Side-chain replacements in a minibinder for a protein adenylyltransferase

The target is a protein adenylyltransferase from Eubacteriales, possibly a single domain of it.

Target sequence: MLVELPAGKFSTLKFIHKYLFDEVYNFAGQIRDVNISKGNFRFAPLMYLKESLNNIDKMPQSNFNEIIEKYVEMNIAHPFREGNGRSTRIWLDHILKNEIKKVIDWEKVDKEDYLLAMERSPIKDTEIKHILNLALTDEINNHEVYMKGIDQSYNYEGYITYKTEEL

Starting binder sequence: MKDDELEKELKEVLDEFEEVVKNPDEFEDDMDAYLALMRLENKFAHIAKQNGIDSEEEMNEFMEGVRRYLRR

Modelled complex:
Amino acid sequence: MLVELPAGKFSTLKFIHKYLFDEVYNFAGQIRDVNISKGNFRFAPLMYLKESLNNIDKMPQSNFNEIIEKYVEMNIAHPFREGNGRSTRIWLDHILKNEIKKVIDWEKVDKEDYLLAMERSPIKDTEIKHILNLALTDEINNHEVYMKGIDQSYNYEGYITYKTEEL
Amino acid sequence: MKDDELEKELKEVLDEFEEVVKNPDEFEDDMDAYLALMRLENKFAHIAKQNGIDSEEEMNEFMEGVRRYLRR
């Protein structure tokens, strides 16, 4: 399923989102048609979203730093209405596993540190690179690592939307 | 919405989740199992939300109960 898909492509992220949310969201796997934001940060404007996604597909991914830069850019793009965090973290792990034979042990990634580092990452990505590098693991065939990653994924986002409060 | 219908929906998803957890070798790659388990956790949360569990605290308690059951 994932092993057959190209690592680091938006098409793979669409598949992940569709698969994860097909029974939950009627927009699963569909690029959003509304602008979205989190607090004061506005994600990619609709006008530029498809261009941003095409540019992300072209970004290099041969090492850890390049892969995290790609992840940061995809987070800025935020291509779906909801479910970007969970789907993009799996997309990141798929790239890491395919390209450098590692995944993130998300249990080692503190929620507050992660959320602050990601919030800052559009301007300065050194902290998110540092945090994720410390959590890298070679245990890419360890079910326990993945199970803990699922638990932590819900810890990061909860069940509340990231939309701004204005309507 | 009836408690019996909620319990039936949850039971069906729990049975599917247990099947994946207890038979990881049915997946060619561990990331495929990971993806399947996360899909099922999303279904749990969705069902709970449809049945009136929509505060962060209530949802966290519900999902923690599900995780404890699955790891018994």

Every complex here is a computer model, and every binding outcome is a prediction drawn from those models rather than a measurement.

1. Q: The starting binder is the first reference, the design to beat. What does Val21→Ala + Asp30→Tyr + Arg39→Lys do? Val21, in helix 1, has no steady contact. In helix 2, Asp30 touches target Asn141, His143 and Tyr146, while Arg39 lies against target Tyr19 and Leu20 and forms a salt bridge with Glu23.

A: Predicted binding is improved, and this mutant becomes the reference. Ala21's backbone hydrogen-bonds to target His143, Tyr30 adds target Asn142, and Lys39 keeps arginine's partners. The broad ring may cover its patch better, though no replacement can take sole credit.

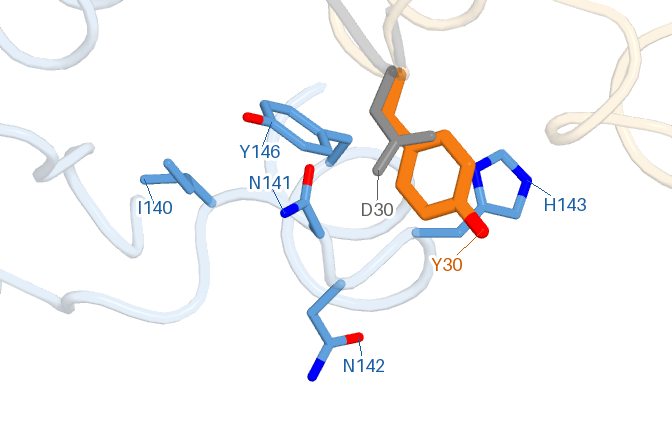
Asp30→Tyr beside target Asn141, Asn142, His143 and Tyr146, with the old side chain gray, the new one orange and target residues blue. Throughout, dashed lines are the polar contacts of just the one model drawn; only those that persist from model to model count as bonds in the text.

2. Q: Lys43, in helix 2, makes a salt bridge with target Glu23. How does Lys43→Ile fare?

A: Predicted affinity decreases, so Lys43 stays. Isoleucine touches the glutamate but cannot balance its charge, and binder Lys39 loses its bridge there too. This acidic spot probably prefers positive neighbors.

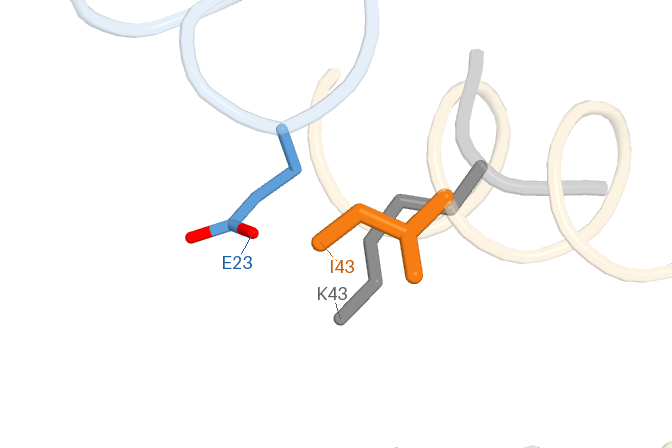
Lys43→Ile beside target Glu23.

3. Q: What follows from Phe17→Asn + Asn42→Thr + Ser55→Ala? Phe17, in helix 1, rests on target Met147. Asn42, in helix 2, touches target Phe21 and hydrogen-bonds to Arg86, Tyr154 and the Leu20 backbone. Loop residue Ser55 grazes target Ile160.

A: The combination is predicted to impair binding and is dropped. Asn17 has no steady partner, Ala55 only brushes target Tyr154, and Thr42 retains just the hydrogen bond to target Arg86. Threonine may be too short to replace an amide that both donates and accepts bonds.

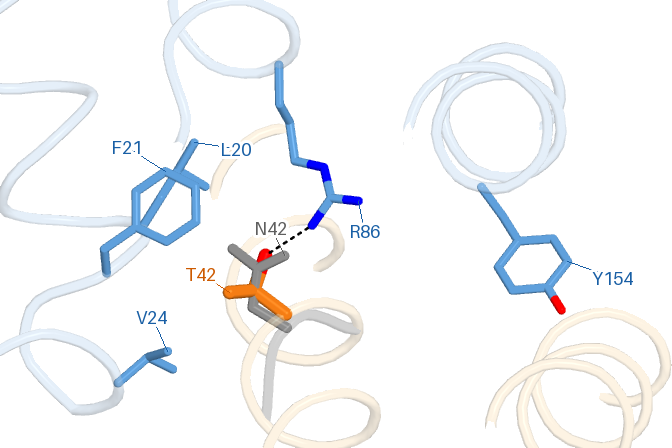
Asn42→Thr among target Leu20, Phe21, Val24, Arg86 and Tyr154.

4. Q: Loop residue Glu28 touches target Val3, near the like-charged Glu4, and His46 in helix 2 touches target Val24. What about Glu28→Pro + His46→Ser?

A: Predicted binding is essentially unchanged, and the reference stands. Pro28 only skims target Val3, and Ser46 still reaches target Val24. Relief from repulsion may offset lost packing.

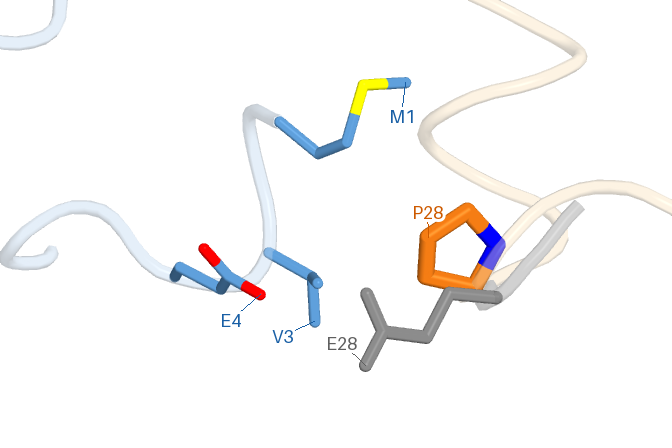
Glu28→Pro near target Met1, Val3 and Glu4.

5. Q: How does Asp29→Asn + Asp32→Gly + Leu37→Lys compare? Loop residue Asp29 pairs with target Lys97. In helix 2, Asp32 hydrogen-bonds to the backbone of target Met1 and Leu2, and Leu37 contacts target Met147 and Ile150.

A: Predicted affinity decreases sharply, and the mutant is discarded. Asn29 and Gly32 make no steady contacts. Lys37 gains a salt bridge with target Asp151, but this apparently cannot repay the lost anchors and the charge placed beside nonpolar residues.

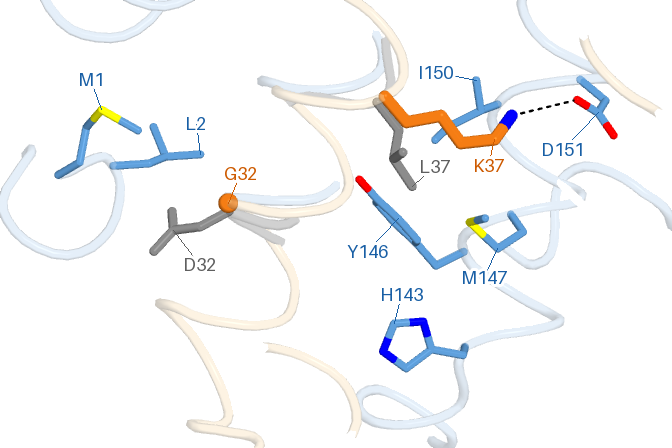
Leu37→Lys and Asp32→Gly with target Met1, Leu2, Met147, Ile150 and Asp151.

6. Q: Asp29 bridges to target Lys97, and Ala36 in helix 2 scarcely reaches target Tyr19. What comes of Asp29→Ser + Ala36→Val?

A: The pair is computed to be favorable and becomes the reference. Ser29 hydrogen-bonds to the lysine, and Val36 settles against the tyrosine ring. Valine's extra bulk plausibly fills a gap while serine preserves a polar link, though their effects are not separated.

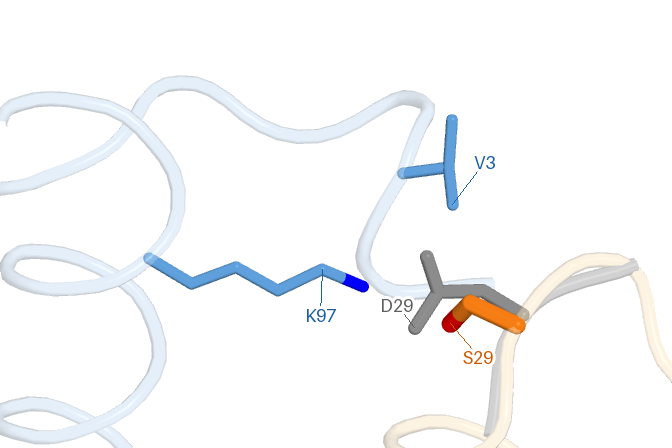
Asp29→Ser near target Val3 and Lys97.

7. Q: Arg67, in helix 3, now leans on target Tyr154. What is the effect of Arg67→Phe?

A: Binding is less likely, by the model, so arginine remains. The ring finds target Tyr162 and Leu167, but binder Glu41 leaves target Ile150 and binder Ala45 leaves target Tyr159. The new packing seems to come at the expense of the existing fit.

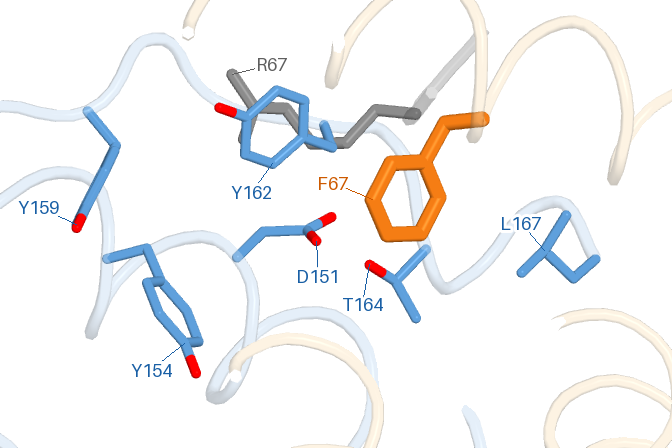
Arg67→Phe with target Asp151, Tyr154, Tyr159, Tyr162 and Leu167.

8. Q: Glu41 in helix 2, His46 and Arg67 touch target Ile150, Val24 and Tyr154, respectively. What happens with Glu41→Trp + His46→Tyr + Arg67→Val?

A: Predicted binding is reduced, and the reference holds. Trp41 reaches target Tyr154, Tyr162 and Thr164, Val67 meets target Tyr162, and Tyr46 keeps target Val24. Binder contacts with target Met147 and Tyr159 are lost, suggesting that these nonpolar groups rearrange the interface.

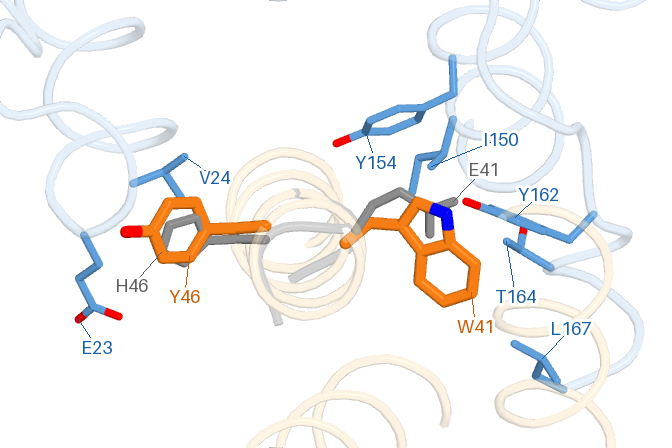
Glu41→Trp and His46→Tyr with target Val24, Ile150, Tyr154, Tyr162 and Thr164.

9. Q: Tyr69, in helix 3, has no steady contact with the target. Does Tyr69→Arg matter?

A: Predicted affinity increases, making this the reference. Arg69 has no steady partner either, so the effect is presumably indirect. Binder Met38 and Asn42 gain contacts with target Tyr154 as Arg67 leaves it, and binder Arg72 takes over from Arg71 in pairing with target Asp151.

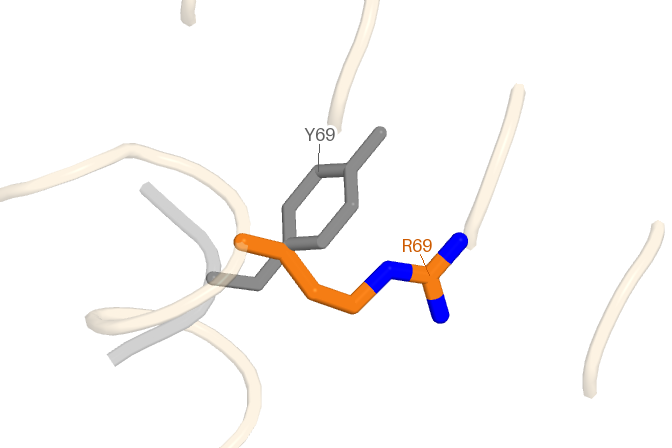
Tyr69→Arg, with no target residue near enough to draw.

10. Q: What does Lys39→Arg + Glu41→Val bring? Lys39 now contacts target Tyr19 and Leu20, bonds to the Tyr19 backbone, and pairs with both Asp22 and Glu23. Glu41 touches target Ile150 and Tyr154, sits near Asp151 and hydrogen-bonds to Tyr159.

A: Predicted binding is greatly reduced, and neither replacement is kept. Arg39 holds only target Tyr19 and Glu23, and Val41 only target Tyr154. Binder Ala45, Met59 and Met63 all leave target Tyr159. Lysine may fit its site better, and valine cannot supply glutamate's hydrogen bond.

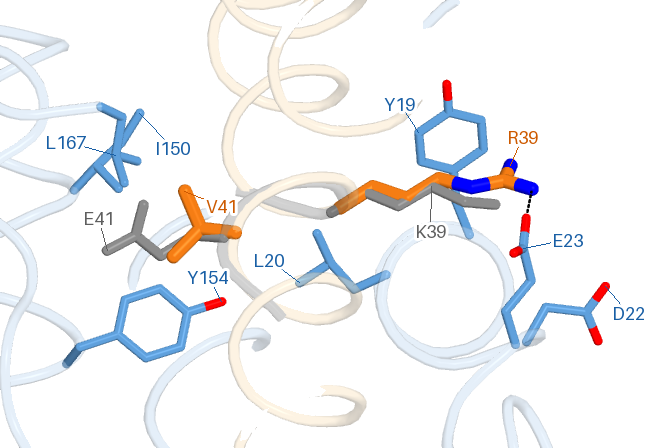
Lys39→Arg and Glu41→Val with target Tyr19, Leu20, Asp22, Glu23, Ile150 and Tyr154.

11. Q: Glu9, in helix 1, has no steady partner, Glu28 touches target Val3, and Ser55 grazes target Ile160. How does Glu9→Lys + Glu28→Pro + Ser55→Thr do?

A: It is computed to be unfavorable and is set aside. The new side chains touch much the same residues, so their own contacts explain little. Elsewhere, binder Met59, Met63 and Arg67 lose target Tyr159, which may account for the decline.

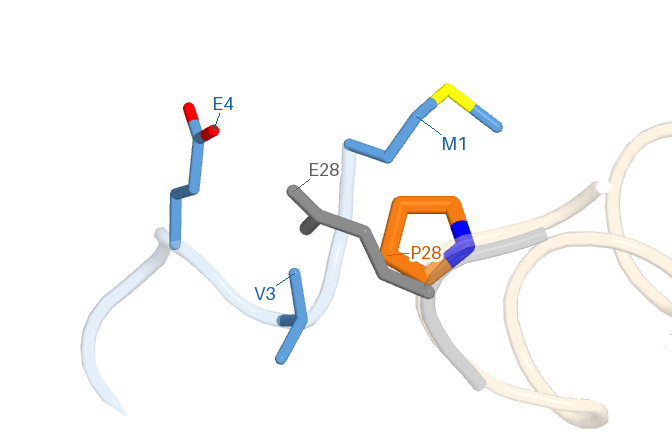
Glu28→Pro beside target Met1, Val3 and Glu4.

12. Q: With Glu28 against target Val3 and His46 against target Val24, what results from Glu28→Pro + His46→Asn?

A: The mutant is far less likely to bind, by the model, and is not adopted. Both positions keep these partners, while binder Leu35, Met38 and Arg67 lose target Leu2, Tyr154 and Tyr159, respectively. The contacts do not clearly explain the contrast with mutant 4, which had serine at 46 and a different reference.

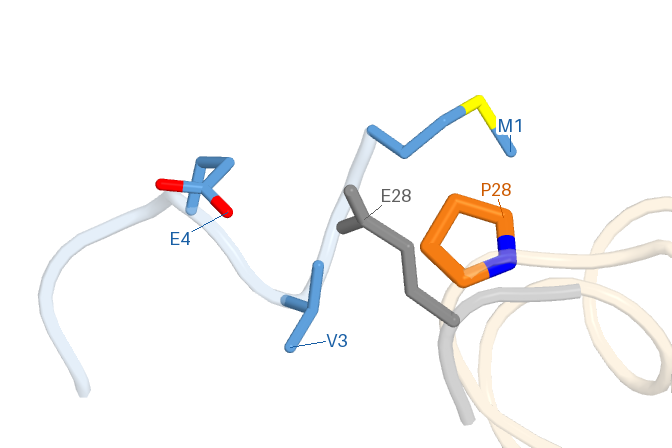
Glu28→Pro and nearby target Met1, Val3 and Glu4.

13. Q: In the current reference, Arg67 hydrogen-bonds to target Tyr159. What does Arg67→Phe do here?

A: It is predicted to impair binding severely, so Arg67 stays. Phe67 finds no steady partner, binder Ala45 and Met59 lose target Tyr159, and binder Met38 loses target Tyr154. Arginine's long, polar side chain probably helps hold this region together.

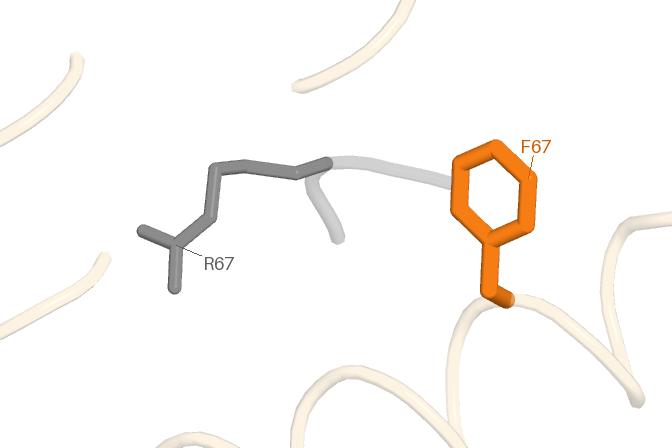
Arg67→Phe, with the old binder laid onto the new pose and no target residue near enough to draw.

14. Q: How about Tyr30→Asn + Lys39→Val + Met63→Leu? Tyr30 covers target Asn141, Asn142, His143 and Tyr146, Lys39 pairs with target Asp22 and Glu23, and Met63 in helix 3 rests on target Tyr159.

A: Predicted affinity decreases steeply, leaving the reference in place. Asn30 retains only target Asn141 and Tyr146, Val39 keeps its packing but loses its polar bonds, and Leu63 has no steady contact. Each shorter side chain gives something up, so all may contribute.

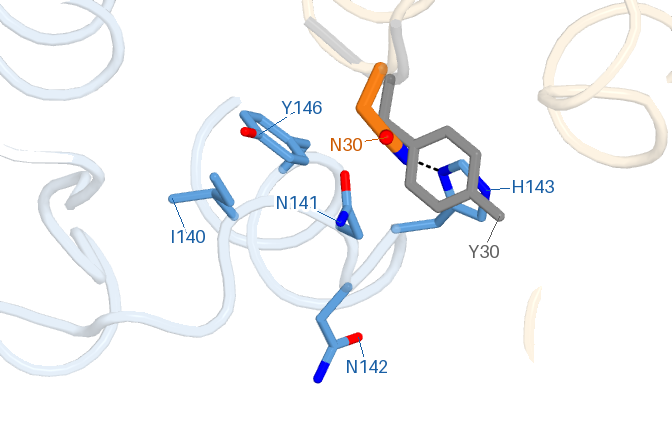
Tyr30→Asn beside target Asn141, Asn142, His143 and Tyr146.

15. Q: Phe17 lies against target Met147. What does the added hydroxyl of Phe17→Tyr do?

A: Predicted binding is reduced, and phenylalanine is retained. Tyr17 still touches the methionine, while binder Lys39 loses its bridge to target Glu23. A polar group may suit this nonpolar spot poorly, but the local contacts show no clear cause.

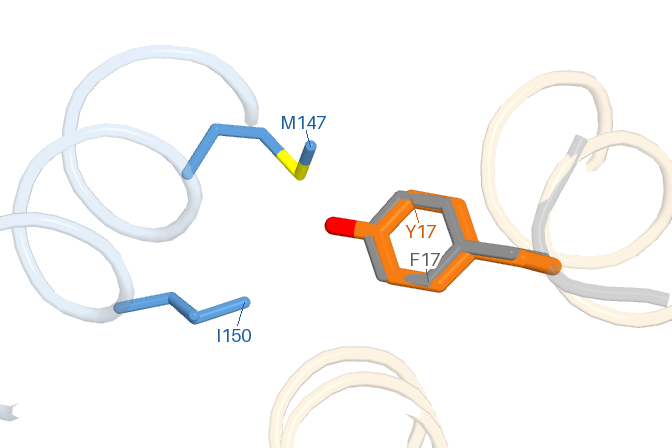
Phe17→Tyr beside target Met147 and Ile150.

16. Q: Glu12, in helix 1, has no steady contact, Glu28 touches target Val3, and Arg67 bonds to target Tyr159. Where does Glu12→Ala + Glu28→Pro + Arg67→Phe lead?

A: The model makes binding less likely, and the reference is kept. Ala12 remains unengaged, Pro28 keeps target Val3, and Phe67 moves to target Tyr162. Losing arginine is a plausible cause, given mutant 13.

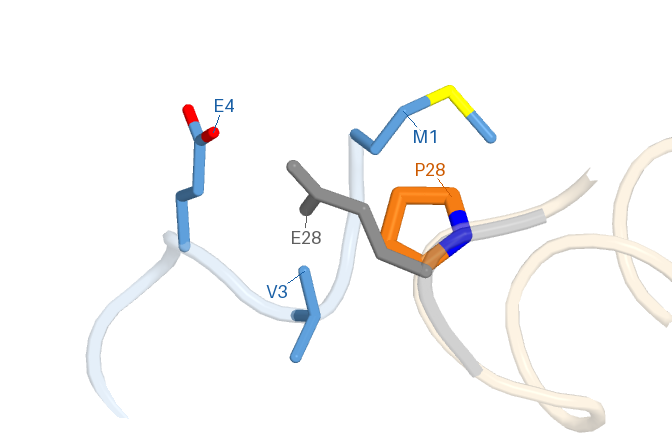
Glu28→Pro with target Met1, Val3 and Glu4.

17. Q: What is the result of Glu28→Pro + Met31→Leu + Arg67→Phe? Glu28 and Arg67 contact target Val3 and Tyr159, while Met31, in helix 2, nestles among target Leu2, Asp93, His94, Lys97 and Tyr146.

A: The set is computed to be unfavorable and is not carried forward. Pro28 and Leu31 keep the same packing partners. Phe67 turns to target Tyr162 and Leu167, and binder Ala45, Met59 and Met63 lose target Tyr159, again pointing toward position 67.

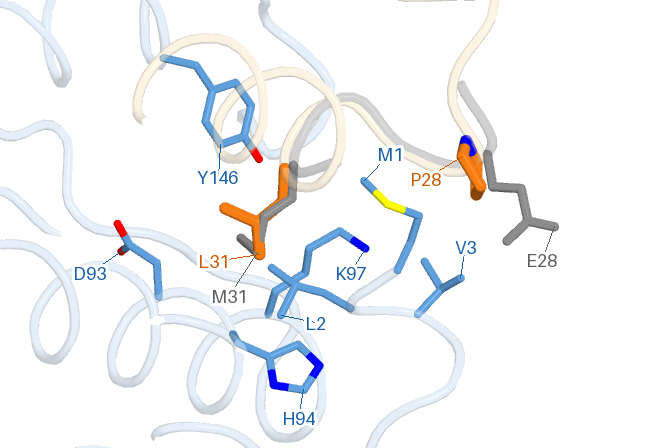
Met31→Leu and Glu28→Pro with target Leu2, Val3, Asp93, His94, Lys97 and Tyr146.

18. Q: Met31 occupies that same pocket, and Glu41 touches target Ile150 and Tyr154 and bonds to Tyr159. What does Met31→Gln + Glu41→Asp change?

A: Predicted affinity decreases, so both original residues stay. Gln31 bonds to the backbone of target Asp93 but gives up target Leu2 and His94. Asp41 keeps only target Tyr154. The pocket likely prefers a nonpolar occupant, and aspartate seems too short to reach target Tyr159.

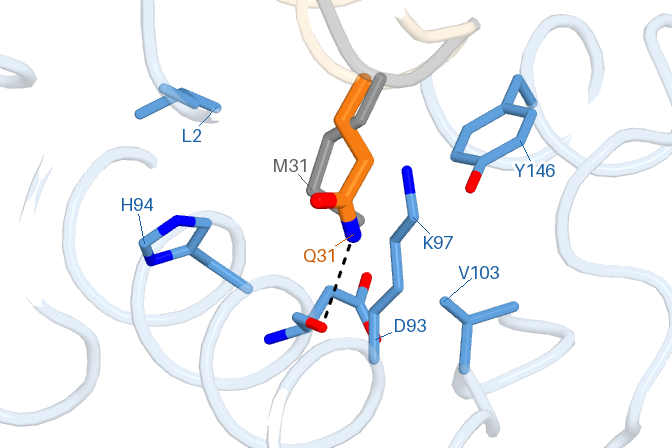
Met31→Gln among target Leu2, Asp93, His94, Lys97 and Tyr146.

The best design is mutant 9, which carries Val21→Ala + Asp29→Ser + Asp30→Tyr + Ala36→Val + Arg39→Lys + Tyr69→Arg. Its predicted binding is greatly improved over the start, and its modeled interface is confident.

Final binder sequence: MKDDELEKELKEVLDEFEEVAKNPDEFESYMDAYLVLMKLENKFAHIAKQNGIDSEEEMNEFMEGVRRRLRR

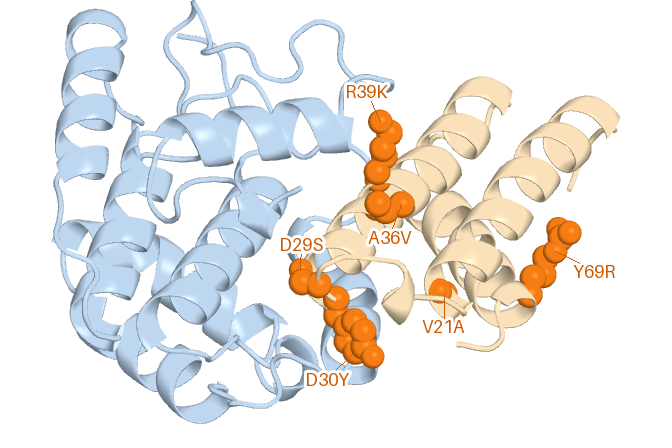
The final complex, with the target pale blue, the binder pale orange and side chains that differ from the start as orange spheres.

The predictions favor a binder whose helix 2 carries the interface. Nonpolar Met31, Tyr34, Leu35, Val36, Leu37 and Met38 cover a surface formed by target Leu2, Tyr19, Leu20, Ile90, Tyr146 and Ile150. Beside them, binder Tyr30 spreads over target Asn141 to His143, and binder Phe17 meets target Met147.

Around this core, the models favor well-placed polar groups: binder Asp32 at the target's N-terminal backbone, lysines at 39 and 43 facing the acidic target Asp22–Glu23 patch, and Asn42 linking target Leu20, Arg86 and Tyr154. Binder Glu41 and Arg67 hydrogen-bond to target Tyr159, while binder Ala45, Met59 and Met63 pack against it. Arginine is also favored over tyrosine at binder position 69, outside the interface.

The predictions argue against removing the charge at binder position 43, adding a hydroxyl at 17, or putting phenylalanine at 67. Less directly, since the replacements came in groups, they discourage shortening the polar anchors and trading the hold on target Tyr159 for new nonpolar contacts with target Tyr162 and Leu167.